# Exploring side-chain swaps in a nanobody against acyl-CoA thioesterase

The target is an acyl-CoA thioesterase from the Bacteroidota/Chlorobiota group.

Target sequence: MGVAYHTHYLDYFEEARTEALRSVGLPYKSLEDGGIIMPVVEATLRYRASAYYDDLLEIETVFAELPRVRVPIDYTVRRTGEEAVLATGRVVLCFVDTERGRPVPAPEVVRAAFETAAEAA

Starting nanobody, numbered sequentially along the chain: QVQLQESGGGLVQAGGSLRLSCAASGTISKNYDMGWYRQAPGKERELVASINAKGGTDYADSVKGRFTISRDNAKNTVYLQMNSLKPEDTAVYYCAVRELFLEGGLRFRSYWGQGTQVTVSS

All structures and outcomes here are computed predictions, not laboratory measurements.

## Candidate 1: D33E+R98L+S110L

As long as D33E+R98L+S110L is included, the binder is predicted to far outbind the starting design. In the binder's CDR3 loop, Ser110 only grazes the target, whereas Leu110 rests against target Ala16 and forms a backbone hydrogen bond with target Ile59, as neighbouring strands do in a sheet.

Binder Leu98 still touches target Glu19 but gives up arginine's salt bridge to it and hydrogen bond to target Ser23. Binder Glu33 also loses a bond to that serine. Nonpolar packing and backbone pairing may outweigh these polar losses, though no swap is tested alone. This candidate becomes the current lead.

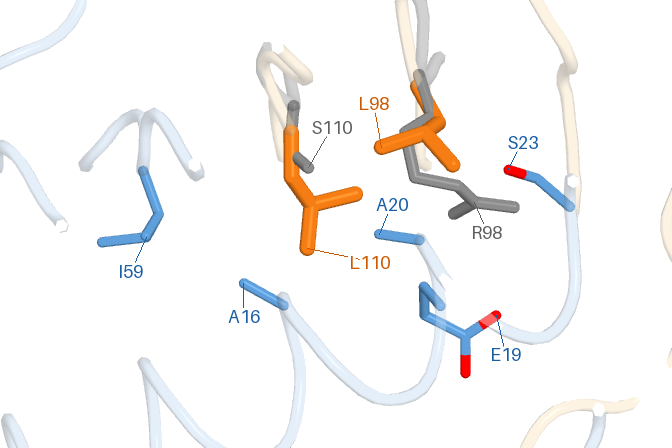
R98L and S110L near target Ala16, Glu19, Ser23 and Ile59, with old side chains gray, new ones orange and target residues blue. These views use one predicted model apiece and draw its polar contacts as dashes; only those that persist from model to model count as bonds in the text.

## Candidate 2: N31L+L110F+Y111R

Note: N31L+L110F+Y111R is expected to weaken the complex. Binder Phe110 spreads across target Glu15, Ala16 and Glu19, and binder Arg111 adds a salt bridge to target Glu58. In CDR1, however, Leu31 cannot reproduce asparagine's hydrogen bond to the backbone of target Ala120. That loss, or an oily ring beside two acids, may cost more than the additions repay. The current lead stays.

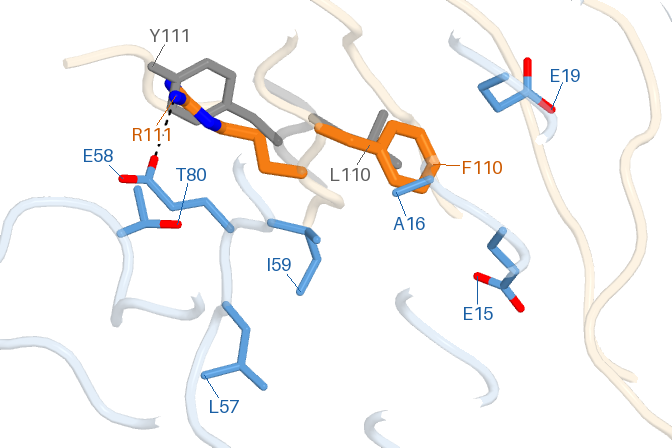
L110F and Y111R with target Glu15, Ala16, Glu19, Glu58 and Ile59.

## Candidate 3: D58S+L102F+G104V

According to the prediction, the D58S+L102F+G104V variant binds worse than the current lead. Binder Ser58 loses aspartate's light contact with target Arg22, while binder Phe102 sits more firmly on target Ala118 than leucine does. Binder Val104, like glycine, only brushes the target. Removing a negative charge near an arginine is one plausible cost, and the swaps are dropped.

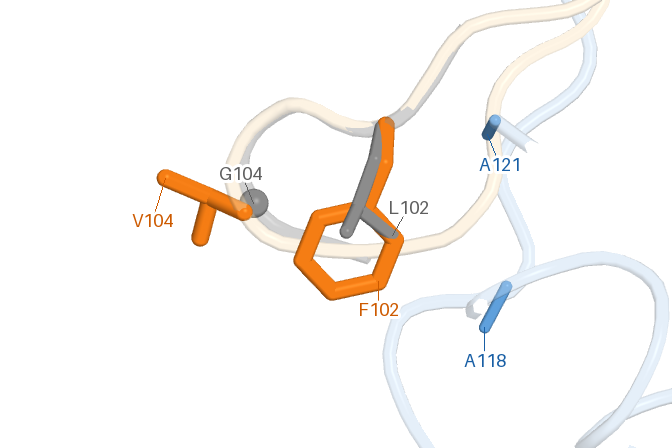
L102F and G104V with target Ala118 and Ala121.

## Candidate 4: A53S+L102M+E103G+R107H

The modelled grip of the A53S+L102M+E103G+R107H variant neither tightens nor loosens appreciably. Binder Met102 settles against target Ala118 and Ala121, which leucine scarcely reaches. Binder His107 stays against target Val62 but trades arginine's salt bridge with target Glu60 for a hydrogen bond. Binder positions 53 and 103 make no lasting contact. Gains and losses may cancel, and the current lead is unchanged.

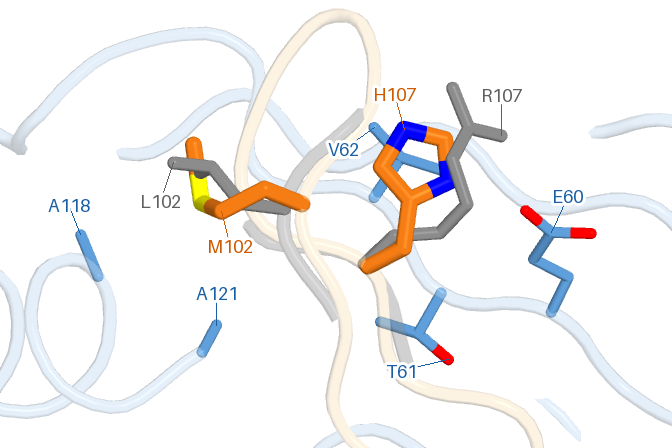
R107H and L102M with target Glu60, Val62, Ala118 and Ala121.

## Candidate 5: N31L+E33N+L106N+R107N

For N31L+E33N+L106N+R107N, predicted binding is far lower. No reliable bound structure emerges, so only the old contacts offer clues. In the current lead, which stays, Leu106 lies against target Phe114 and Ala117, a nonpolar patch that probably suits asparagine poorly. The binder also loses the charge that pairs its Arg107 with target Glu60.

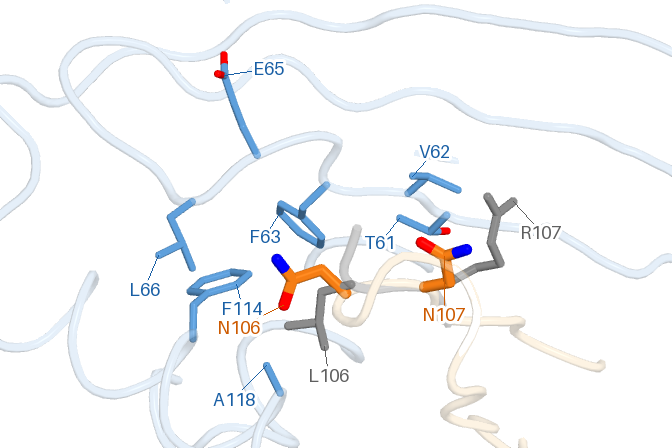
L106N and R107N with target Val62, Phe63 and Phe114.

## Candidate 6: A53S+D58E+E103L+R107H

Carrying A53S+D58E+E103L+R107H, the binder is expected to bind much like the current lead. Binder Glu58, one carbon longer than aspartate, makes fuller contact with target Arg22. Binder His107 again replaces a salt bridge to target Glu60 with a hydrogen bond, and the other two swaps find no steady partner. The changes appear to balance, and none is adopted here.

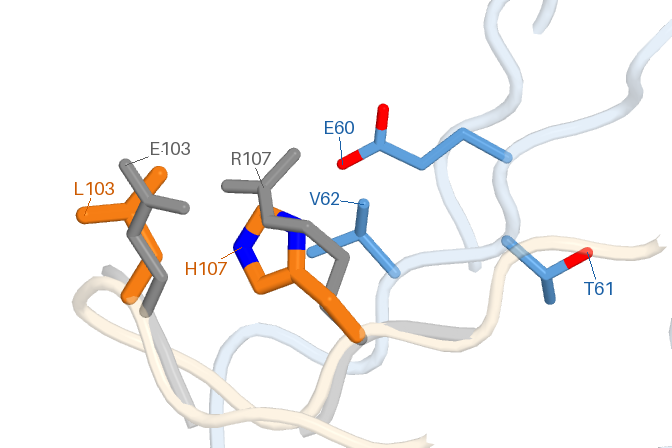
R107H and E103L with target Glu60, Thr61 and Val62.

## Candidate 7: G104L+G105V+R109Y+L110Y

With G104L+G105V+R109Y+L110Y included, the binder is predicted to fall far short of the current lead. Its placement is uncertain, leaving several possible causes. Tyrosine cannot replace the salt bridge from binder Arg109 to target Glu60, and it may fit target Ala16 less well than binder Leu110 does. The two glycines hardly meet the target but may allow CDR3 to turn. All four swaps are discarded.

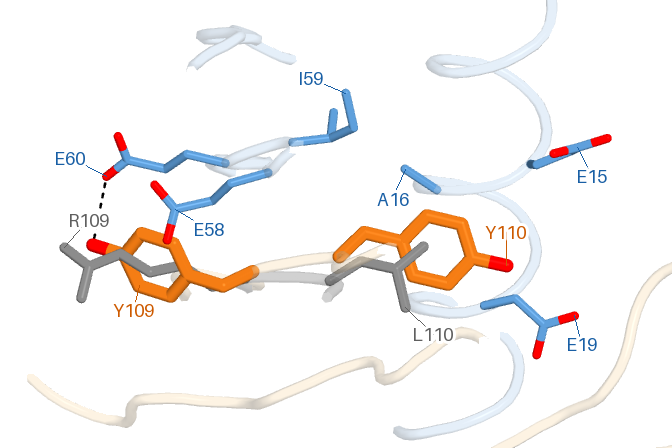
L110Y and R109Y with target Ala16, Glu58, Ile59 and Glu60.

## Candidate 8: G105V+L106S+F108H+Y111F

Note that G105V+L106S+F108H+Y111F is expected to weaken the complex greatly. The variant has no dependable docked arrangement. In the current lead, Phe108 nestles among target Ala20, Val24 and Phe63, while Leu106 covers target Phe114 and Ala117. Making both more polar plausibly strips the interface of its hydrophobic centre, so the candidate is set aside.

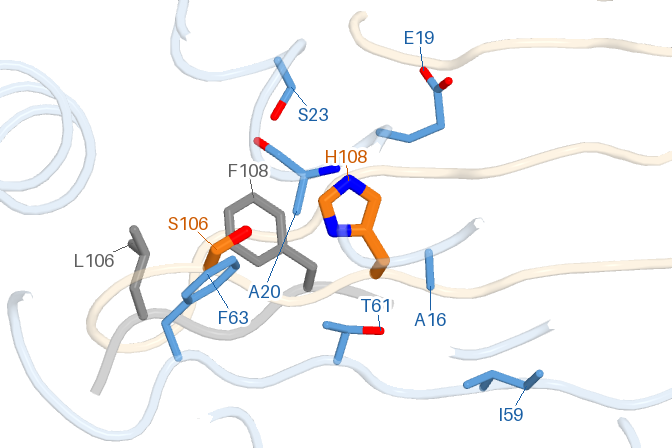
F108H and L106S with target Ala20, Ser23, Thr61 and Phe63.

## Candidate 9: D58E+L100I+L102R+R107H

According to the prediction, the D58E+L100I+L102R+R107H variant binds better than the current lead. Binder Glu58 now forms a salt bridge with target Arg22. Binder Arg102 lies more fully than leucine along target Ala118 and Ala121, presumably using its long hydrocarbon stem. Binder His107 hydrogen-bonds to target Glu60, and binder position 100 remains peripheral.

Candidate 6 shares D58E and R107H without a gain, which hints at a role for L102R or L100I but isolates neither. All four swaps are carried forward.

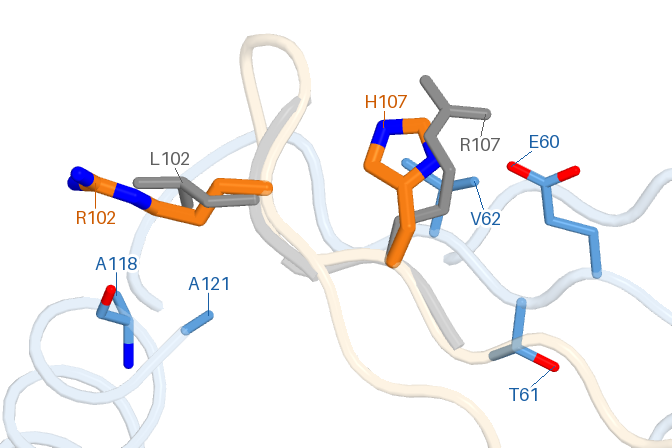
R107H and L102R with target Glu60, Val62, Ala118 and Ala121.

## Candidate 10: L98V+R102S+L106I+F108R

The predicted grip of the L98V+R102S+L106I+F108R variant loosens sharply, with no trustworthy pose to inspect. Binder Arg108 would bring a charge into phenylalanine's nonpolar site, and binder Ser102 is probably too short to cover target Ala118 and Ala121. The milder swaps cannot be judged separately. The current lead stands.

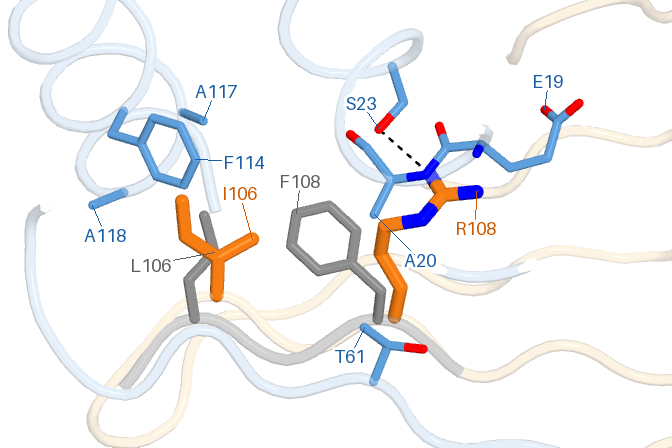
F108R and L106I with target Ala20, Thr61, Phe114 and Ala117.

## Candidate 11: N31K+L106D+L110F

For N31K+L106D+L110F, computed binding is much lower, and the binder cannot be placed with confidence. Its Asp106 would press a carboxylate against target Phe114 and Ala117 in place of leucine, a likely penalty because charges resist leaving water. L110F, also present in candidate 2, may contribute. Nothing is kept.

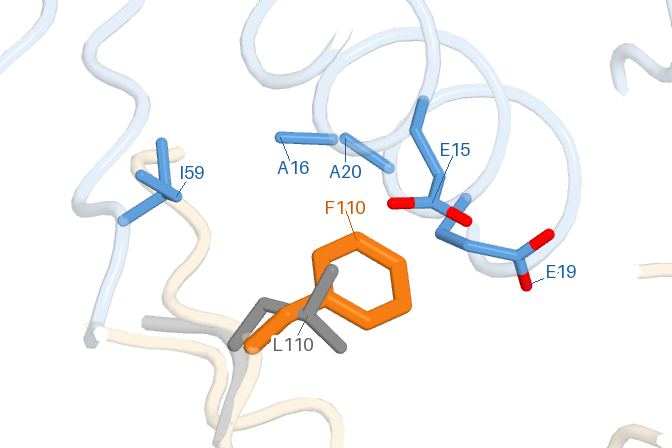
L110F, with the variant laid onto the current lead's pose, near target Glu15, Ala16, Glu19 and Ile59.

## Candidate 12: L98Y+R102W+R109M

Carrying L98Y+R102W+R109M, the binder is predicted to bind far worse than the current lead. Binder Tyr98 reaches beyond target Glu19 to Ala20 and Ser23, even hydrogen-bonding to the alanine's backbone. Yet binder Met109 forfeits the salt bridge to target Glu60, and binder Trp102 misses target Ala121.

Elsewhere, binder Arg45 loses its salt bridge to target Glu15, and binder Glu58 and Leu110 ease off target Arg22 and Ala16. The bulky rings may gain local contact by displacing the wider interface. The swaps are dropped.

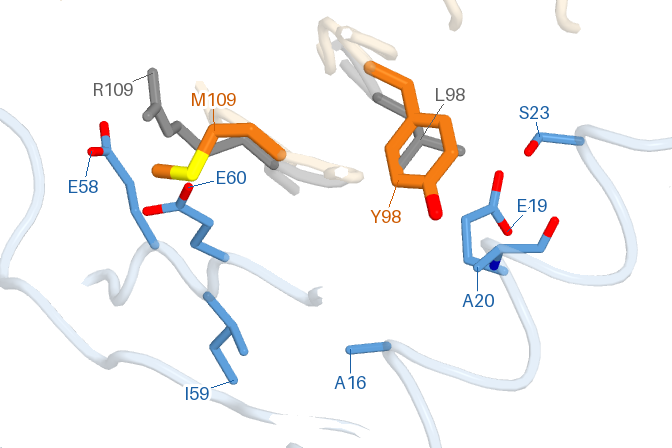
L98Y and R109M with target Glu19, Ala20, Ser23, Glu58 and Glu60.

## Candidate 13: M34R+K54R+T57I+E103L

As long as M34R+K54R+T57I+E103L is included, the binder is expected to outbind the current lead. None of these positions touches the target steadily, before or after. Binder Arg109 shifts toward target Glu58 and now forms salt bridges with both it and target Glu60, while binder Leu98 draws back from target Glu19. The effect may be indirect, as the contacts do not clearly explain it. This candidate becomes the current lead.

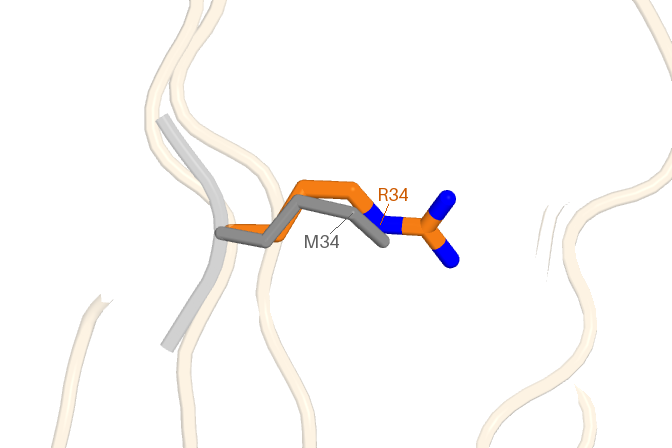
M34R, with no target residue close enough to be drawn.

## Candidate 14: L98V+L106V+F108L+R109K

Note: L98V+L106V+F108L+R109K is expected to weaken the complex severely. Each swap preserves chemical character, yet no convincing bound pose results. Smaller side chains at binder positions 106 and 108 may underfill the nonpolar surface around target Phe114 and Phe63. Binder Lys109 may also span target Glu58 and Glu60 less well than arginine. The current lead is retained.

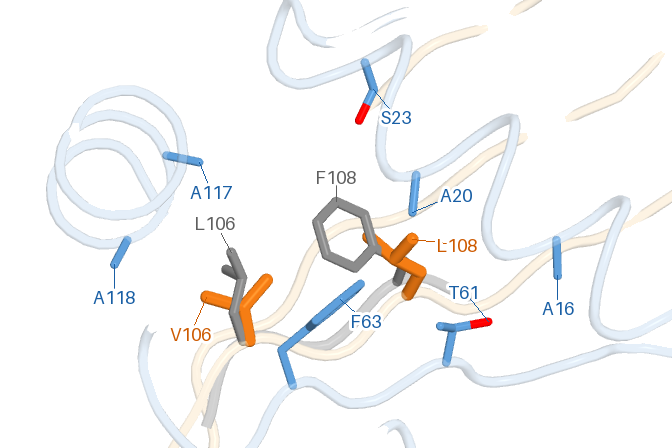
F108L and L106V, with the variant laid onto the current lead's pose, near target Ala20, Phe63 and Ala117.

## Candidate 15: F101M+R102A+F108Y+Y111M

According to the prediction, the F101M+R102A+F108Y+Y111M variant binds far worse than the current lead. Binder Tyr108 keeps the backbone bond to target Thr61 but loses contact with target Val24, perhaps because its hydroxyl is unwelcome there. Binder Ala102 loses arginine's packing and hydrogen bond with target Ala118, and binder Arg109 loses its salt bridge to target Glu60. The methionines change few contacts. These swaps are not adopted.

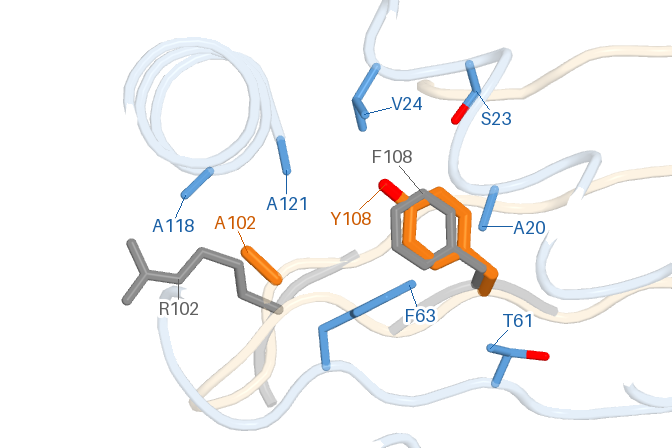
F108Y and R102A with target Ala20, Val24, Phe63, Ala118 and Ala121.

## The final design and what the target favors

Candidate 13 is the overall best and is predicted to bind far better than the start. It carries D33E+M34R+K54R+T57I+D58E+R98L+L100I+L102R+E103L+R107H+S110L.

Final sequence: QVQLQESGGGLVQAGGSLRLSCAASGTISKNYERGWYRQAPGKERELVASINARGGIEYADSVKGRFTISRDNAKNTVYLQMNSLKPEDTAVYYCAVLEIFRLGGLHFRLYWGQGTQVTVSS

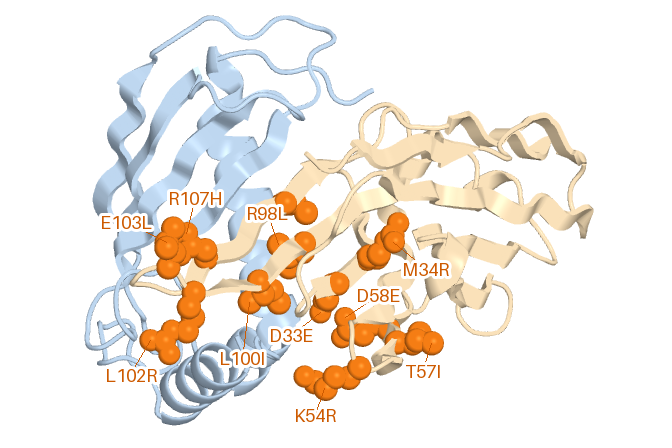
The final complex, with the target pale blue, the binder pale orange and side chains that differ from the start as orange spheres.

The predictions favor a CDR3 that runs along the target's strand, pairing the backbones of binder Leu106, Phe108 and Leu110 with target Phe63, Thr61 and Ile59. Their hydrophobic side chains cover target Phe114 and Ala117, Ala20 and Val24, and Ala16, respectively.

Around this core, the favored binder offers Arg109 to target Glu58 and Glu60, a hydrogen-bond donor at 107 to target Glu60, a long Arg102 to target Ala118 and Ala121, and an acid at 58 to target Arg22. Its framework Tyr37 and Arg45 engage target Glu19 and Glu15.

Because the swaps come in groups, rules for single positions remain inferences. Still, the predictions disfavor binders with polar, charged or smaller residues at 106 and 108, aromatic rings at 110, or replacements for Gly105 and Arg109.